A binder for this site must cover exposed aromatic side chains, satisfy the backbone of a β-strand, and accommodate a polar patch of histidines, glutamate and arginines. The target is a putative phage metallopeptidase domain-containing protein from the Microgenomates group. None of these binders has been made or tested, so all structures and binding effects are predictions.

Target sequence: MRKPSGQWDFVPAEDVRELVADLVHRLEFEHIQLPNIFCVRSRGSRTRAYARIWGLSRIFQVTAGFAPTYVIEVLSQHFDKLPFHEQQKVIIHELLHIPKTFSGALLSHKGRYHAVDHKTVEQLFKRL

Starting 74-residue minibinder: MSRAWELLKAQDEPDDESEEEHRESEAALLAFLRSQSPSPSFRLLLQSIGKFAEGDDEEGARLFAEARELKARE

Co-folded model of the target and the binder:
Amino acid sequence: MRKPSGQWDFVPAEDVRELVADLVHRLEFEHIQLPNIFCVRSRGSRTRAYARIWGLSRIFQVTAGFAPTYVIEVLSQHFDKLPFHEQQKVIIHELLHIPKTFSGALLSHKGRYHAVDHKTVEQLFKRL
Amino acid sequence: MSRAWELLKAQDEPDDESEEEHRESEAALLAFLRSQSPSPSFRLLLQSIGKFAEGDDEEGARLFAEARELKARE
């Protein structure tokens, strides 16, 4: 059965997981707990983003003792067309949303803390 | 007011996705994660979160309590 327009599937993205692990290691993101990051690929989303990151609400973590969980989603129709160095920058950008506390929260672009901006991504990329 | 079951949160993005599309994406992601997780307690947690998202707070709360109890035994 053909899927309707705008409906999407999630599948595991092992290539993205390898990229995430490599970047975490090379950029020394010691706060990131890789077993608690899922990497997925999606297709058919109407969003124009290359990737996005999801965080599980901290309330569930705190009240029931579950570890924080993050999901990095790449949007296949946009991400897969990028050259590898641009894919690296996209993933670095997503990783910057993860706070040093690895709390399940997400840092925004718009706070007083300017941790997630293009200048920071470029500086980190140059260290690779 | 923030509710305990908001959910998987996405980063701030341009609003090119409707609230309904966001809920559908979230539901699909929760179902996928449930299928991939080896942890019975985590799968129950994800199911609980899905029920809260559907507006079924009674079942959501019941499943959350079950997930919490199972996690404590793991």
């Amino acid at each position: 059965m053909r899927k309707p327009s705008g409906q999407w599937d999630f599948v595991p993205a092992e290539d993205v997981r390898e990229l995430v692990a490599d970047l975490v290691h090379r950029l020394e993101f010691e706060h990131i707990q890789l077993p608690n990051i899922f990497c997925v690929r999606s297709r058919g989303s109407r969003t124009r983003a290359y990737a996005r990151i999801w965080g599980l609400s901290r309330i569930f973590q705190v009240t029931a003792g579950f570890a924080p969980t993050y999901v990095i989603e790449v949007l296949s129709q946009h991400f897969d067309k990028l050259p590898f160095h641009e894919q690296q920058k996209v993933i670095i950008h997503e990783l910057l949303h993860i706070p040093k506390t690895f709390s399940g929260a997400l840092l925004s672009h718009k706070g007083r803390y300017h941790a997630v901006d293009h200048k920071t991504v470029e500086q980190l990329f140059k260290r690779l | 007011m923030s509710r305990a079951w908001e959910l998987l949160k996405a980063q701030d993005e341009p609003d090119d996705e409707s609230e309904e599309e966001h809920r559908e994406s979230e539901a699909a992601l929760l179902a996928f994660l449930r299928s991939q997780s080896p942890s019975p307690s985590f799968r129950l947690l994800l199911q609980s979160i899905g029920k809260f998202a559907e507006g079924d707070d009674e079942e959501g709360a019941r499943l959350f309590a079950e997930a919490r109890e199972l996690k404590a035994r793991e």

Initially, the binder's first helix lies across target Trp8, Phe10 and Trp54, while its second and third helices gather around target Phe60 and Phe66. Its N-terminal segment makes backbone hydrogen bonds to target Ile53 and Gly55. Each design applies a pair of binder changes to the best design so far and is compared with it.

## Design 1: positions 17 and 41

Glu17Asp/Ser41Phe is predicted to impair binding severely. Binder Glu17 originally forms a salt bridge with target Arg52, and Ser41 rests against target Phe66. A shorter acid may lack reach, or the ring may crowd its neighbors, but no reliable pose emerges to test either idea.

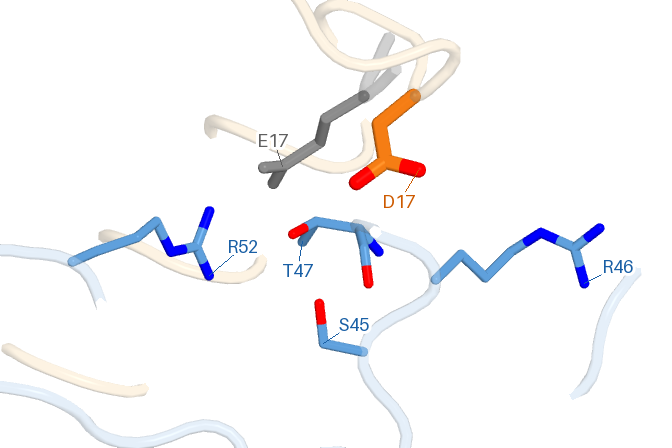
Glu17Asp near target Arg46, Thr47 and Arg52, with the old side chain gray, the new one orange and target residues blue. These views use one predicted model apiece and draw its polar contacts as dashes; the text goes by what most predictions agree on, which may be fewer bonds.

## Design 2: positions 8 and 45

With Leu8Tyr/Leu45Tyr, the modelled interaction gets weaker. Position 8 loses its packing against target Trp54 and Leu56. Binder Tyr45 retains target Phe60 and Phe66 and hydrogen-bonds to the target's Ser57 backbone, apparently too little compensation.

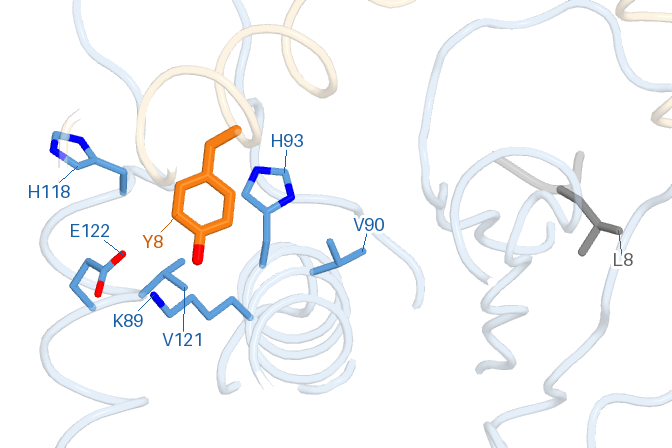
Leu8Tyr, with the old binder overlaid on the new pose, and target Lys89, His93 and His118.

## Design 3: positions 12 and 32

Asp12Gln/Phe32Met is strongly disfavored by the calculation. Binder Asp12 only grazes target His109, whereas Phe32 covers target Phe10, Val11, Pro12 and Val40. The variant cannot be placed reliably, leaving the cause open.

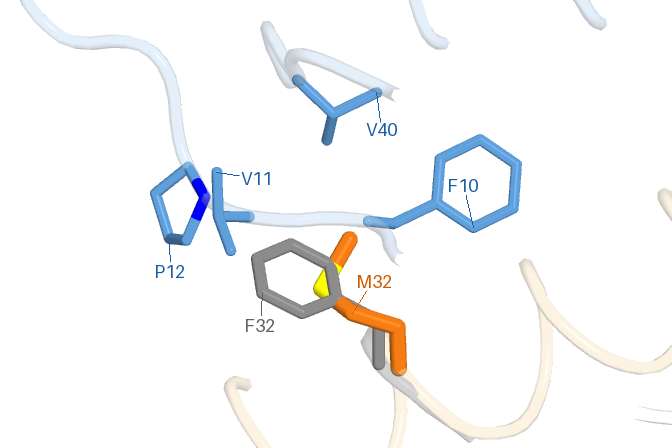
Phe32Met beside target Phe10, Val11, Pro12 and Val40.

## Design 4: positions 8 and 32

Leu8Trp/Phe32Leu leaves predicted binding about the same, so the starting design stays. Binder Trp8 meets target Gly55 instead of Trp54 and Leu56. Binder Leu32 keeps all the phenylalanine's partners, suggesting that this patch does not require a ring.

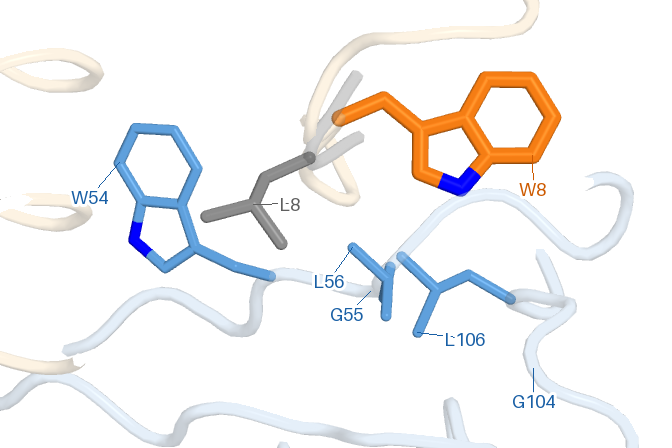
Leu8Trp with target Trp54, Gly55 and Leu56.

## Design 5: positions 26 and 42

The calculation disfavors Glu26Val/Phe42Met. Binder Val26 gains packing against target Trp54, but Met42 keeps target Phe66 while losing Thr69. A flexible chain may fill this space less well than a flat ring.

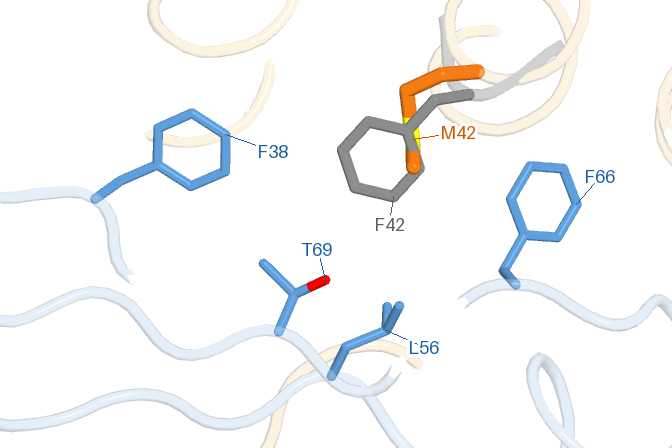
Phe42Met among target Phe38, Leu56, Phe66 and Thr69.

## Design 6: positions 32 and 36

Phe32Val/Gln36Met strengthens the modelled interaction and is carried forward. The smaller valine gives up target Val40, while methionine lies against target Pro12 and Phe38, plausibly suiting these nonpolar rings better than glutamine. The pose also shifts: binder Ala4 gains a backbone hydrogen bond with target Ser57, and binder Trp5 moves from target Phe60 to Trp54 and Gly55.

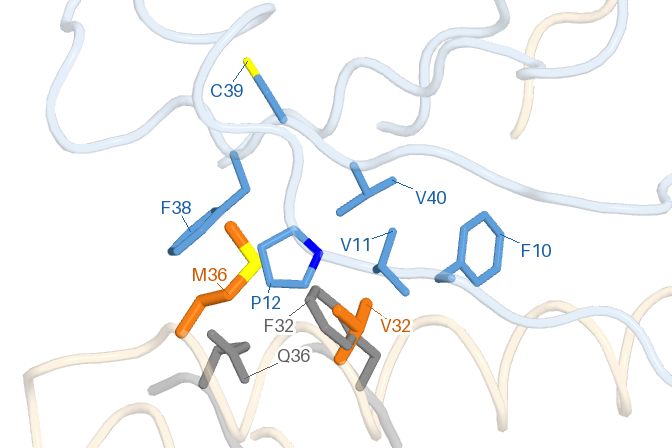
Phe32Val/Gln36Met with target Phe10, Pro12, Phe38 and Val40.

## Design 7: positions 11 and 64

Gln11Thr/Phe64Asn makes little difference to the calculation and is not kept. Position 11 loses a hydrogen bond to target His109. Position 64 trades packing around target Phe60 for a hydrogen bond to target Thr63, while binder Phe52 reaches that same ring, perhaps compensating.

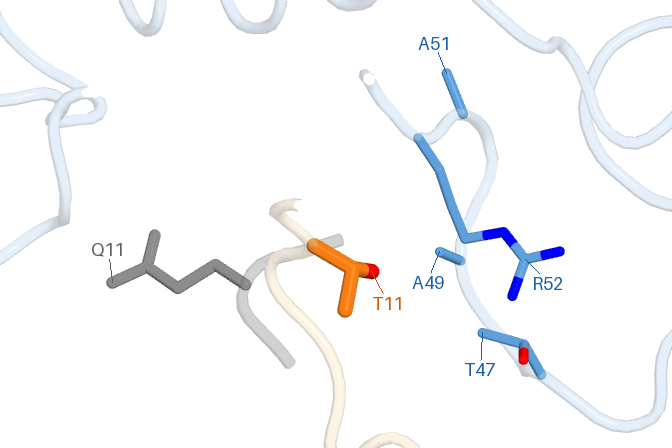
Gln11Thr, with the old binder overlaid on the new pose, and target Thr47, Ala49 and Arg52.

## Design 8: positions 8 and 25

Predicted binding holds level with Leu8Trp/Ser25Leu, which is set aside. Binder Leu8 by now makes a backbone hydrogen bond with target Ile53; tryptophan instead lies along target Trp54 to Leu56 in a shifted pose. Binder Leu25 adds target Phe10, but the bond to target Ser57 disappears, so gains and losses may cancel.

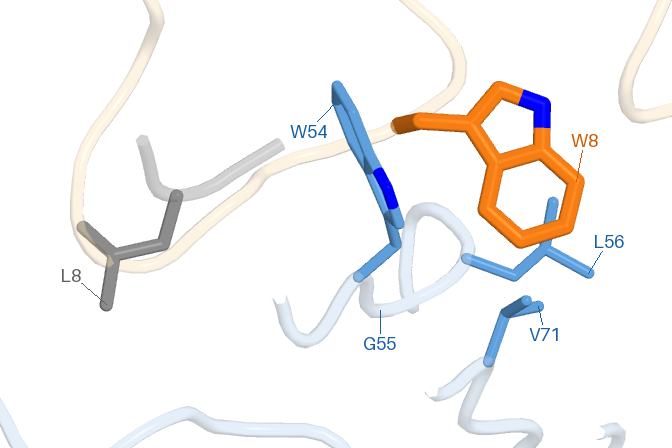
Leu8Trp, with the old binder overlaid on the new pose, and target Trp54, Leu56 and Val71.

## Design 9: positions 10 and 49

Ala10Leu/Ile49His is predicted to impair binding. Binder Leu10 reaches target Ile53 and His97, but binder Leu8 loses its backbone bond to the former and its packing against the latter. The more polar His49 also lets go of target Phe60.

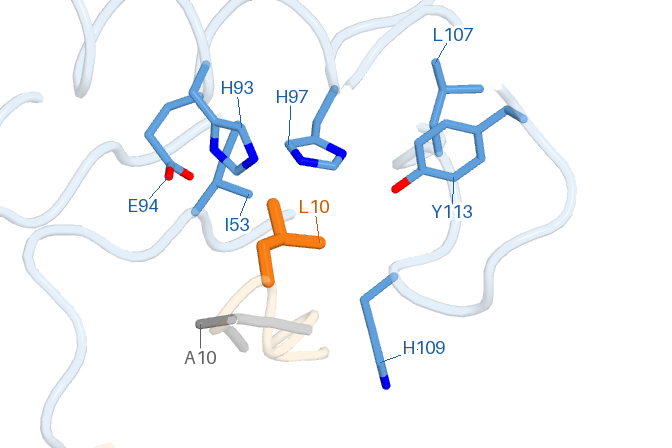
Ala10Leu near target Ile53, His93, Glu94 and His97.

## Design 10: positions 35 and 64

The modelled interaction gets much weaker with Ser35Leu/Phe64Thr, and no dependable pose remains. Binder Ser35 has no stable target partner beforehand, while Phe64 covers target Phe60, Thr63 and Ala64. Since design 7 tolerates asparagine at 64, losing the ring is an insufficient explanation.

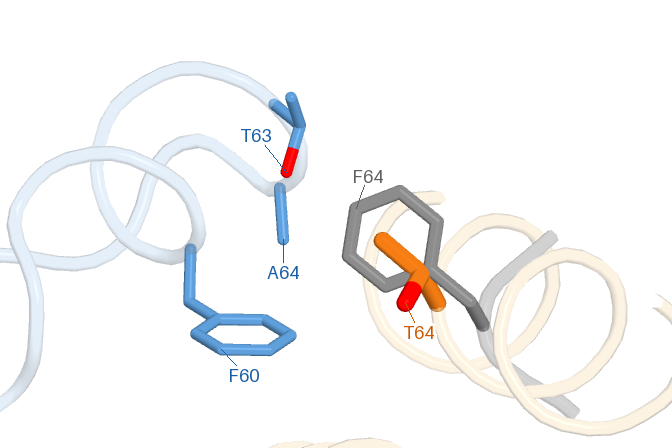
Phe64Thr with target Phe60, Thr63 and Ala64.

## Design 11: positions 28 and 71

Ala28Val/Lys71Met is heavily disfavored by the calculation. Binder Ala28 sits against target Phe10, and Lys71 against target Phe66. Branched valine might not fit where alanine does, but the variant's placement is too uncertain to tell.

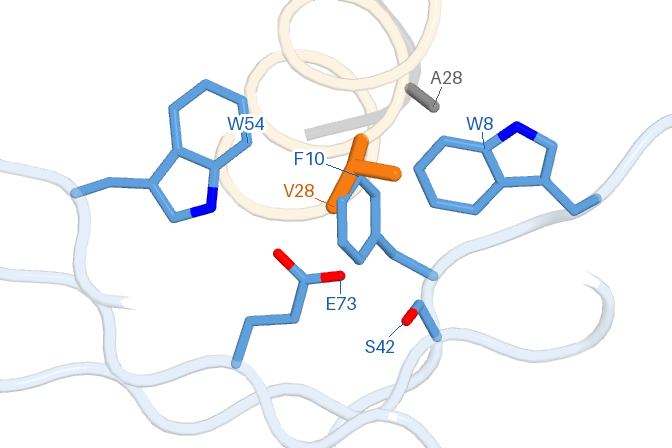
Ala28Val, overlaid on the earlier design's pose, near target Trp8, Phe10 and Trp54.

## Design 12: positions 17 and 67

Glu17Gln/Ala67Leu weakens the modelled interaction. Position 17 loses its charge near target Arg52, and position 67 brings more bulk against target Phe66. The pose shifts, costing binder Ala4 its backbone bond and Trp5 its contacts with target Trp54 and Gly55, which may explain the decline.

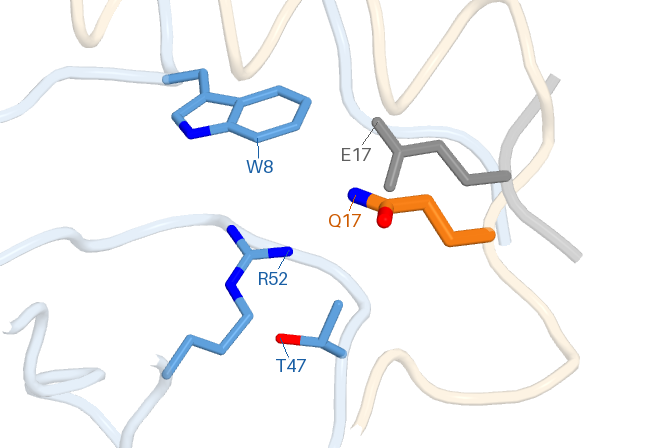
Glu17Gln beside target Trp8, Thr47 and Arg52.

## Design 13: positions 25 and 52

Ser25Ala/Phe52Trp is favored by the calculation and becomes the best design so far. Alanine keeps serine's contacts with target Trp8 and Trp54 without placing a hydroxyl against them. Tryptophan reaches target Phe60, whereas the phenylalanine it replaces has no stable target contact. Either change could supply the gain.

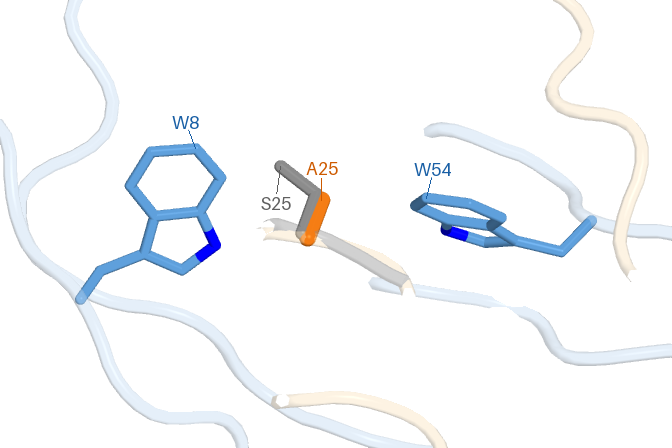
Ser25Ala with target Trp8 and Trp54.

## Design 14: positions 3 and 10

Arg3His/Ala10Ser has no clear effect on predicted binding and is dropped. Position 3 loses a glancing contact with target Ser57, and position 10 loosens against target Ala49. A salt bridge from binder Glu21 to target Arg46 may offset this.

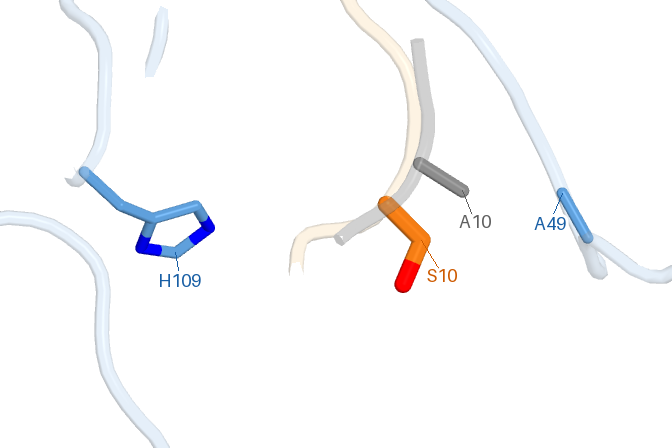
Ala10Ser near target Ala49 and His109.

## Design 15: positions 26 and 45

Glu26Tyr/Leu45Asp is predicted to impair binding greatly. Binder Tyr26 gains target Trp54 and Leu56, but Asp45 loses target Phe60, and the shifted pose breaks the backbone bond to target Ser57. A carboxylate against target Phe66 probably pays heavily for shedding water.

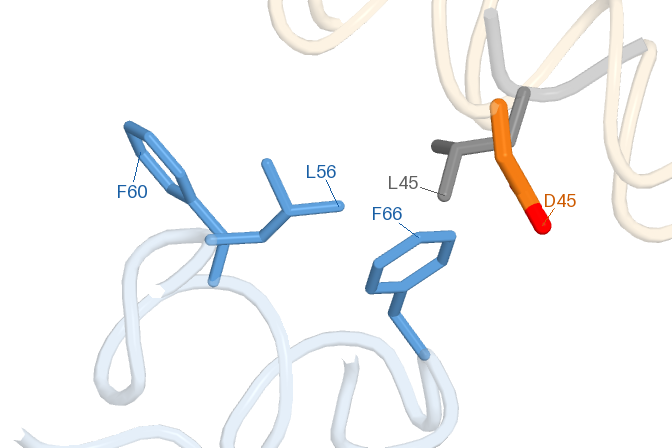
Leu45Asp among target Leu56, Phe60 and Phe66.

## Design 16: positions 10 and 22

With Ala10Gln/His22Arg, the modelled interaction gets stronger, and both changes are kept. Binder Gln10 retains target Ala49 and adds hydrogen bonds to target Glu94 and the Ala51 backbone, as an amide can and a methyl cannot. Binder Arg22 lies against target Trp54, which histidine only brushes. Binder Glu17 and Glu21 also regain their salt bridges.

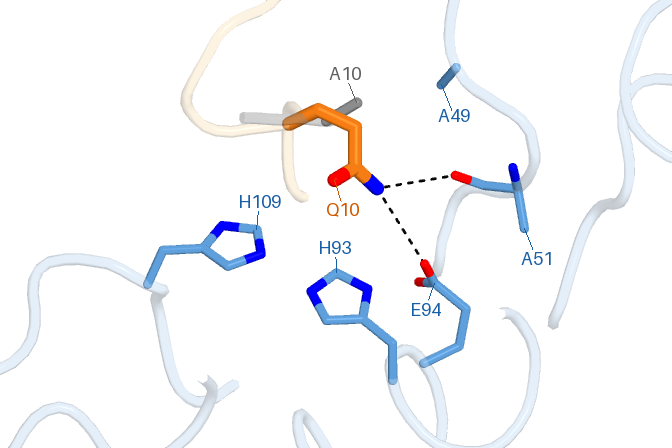
Ala10Gln with target Ala49, Ala51 and Glu94.

## Design 17: positions 5 and 42

The calculation disfavors Trp5Leu/Phe42Leu. Both leucines cover less than the rings they replace: position 5 loses target Gly55 and Val71, and position 42 loses target Leu56. Binder Gln10 also loses its bond to target Glu94.

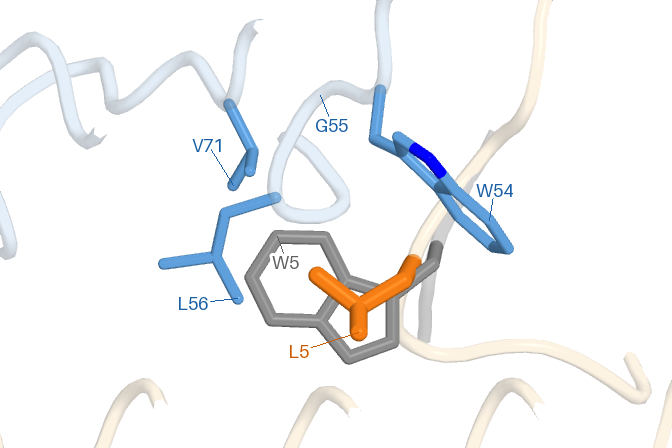
Trp5Leu beside target Trp54, Gly55, Leu56 and Val71.

## What the predictions favor

Design 16 is the best overall, with predicted binding far better than at the start. It carries Ala10Gln/His22Arg/Ser25Ala/Phe32Val/Gln36Met/Phe52Trp.

Final sequence: MSRAWELLKQQDEPDDESEEERREAEAALLAVLRSMSPSPSFRLLLQSIGKWAEGDDEEGARLFAEARELKARE

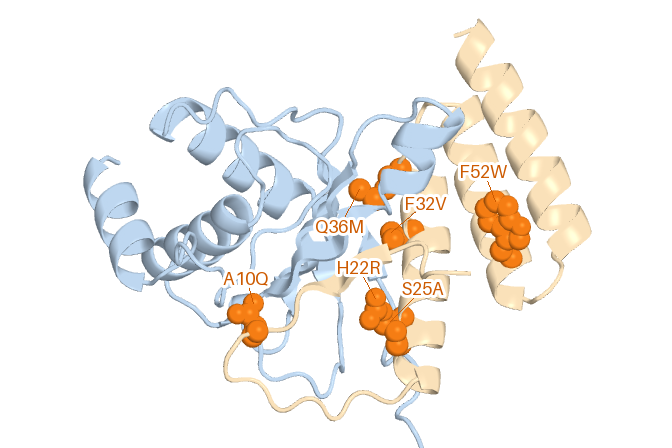
The final complex, with the target pale blue, the binder pale orange and side chains that differ from the start as orange spheres.

The predictions favor backbone pairing of binder residues 4, 6 and 8 with target Ser57, Gly55 and Ile53, flanked by nonpolar packing. Small binder residues at 25 and 28 and aliphatic ones at 29, 32, 33 and 36 cover the target sheet around Phe10, Phe38 and Trp54. Binder rings at 5 and 42 meet target Leu56, while binder Leu45, Ile49 and Trp52 surround target Phe60.

At the polar patch, the favored binder offers a long amide at 10 to target Glu94, and glutamates at 17 and 21 to target Arg52 and Arg46.

Because the changes come in pairs, these individual preferences remain inferences. With that caution, the predictions argue against replacing the rings at binder positions 5 and 42, putting polar groups at 45 or 49, and adding bulk that disturbs the backbone pairing.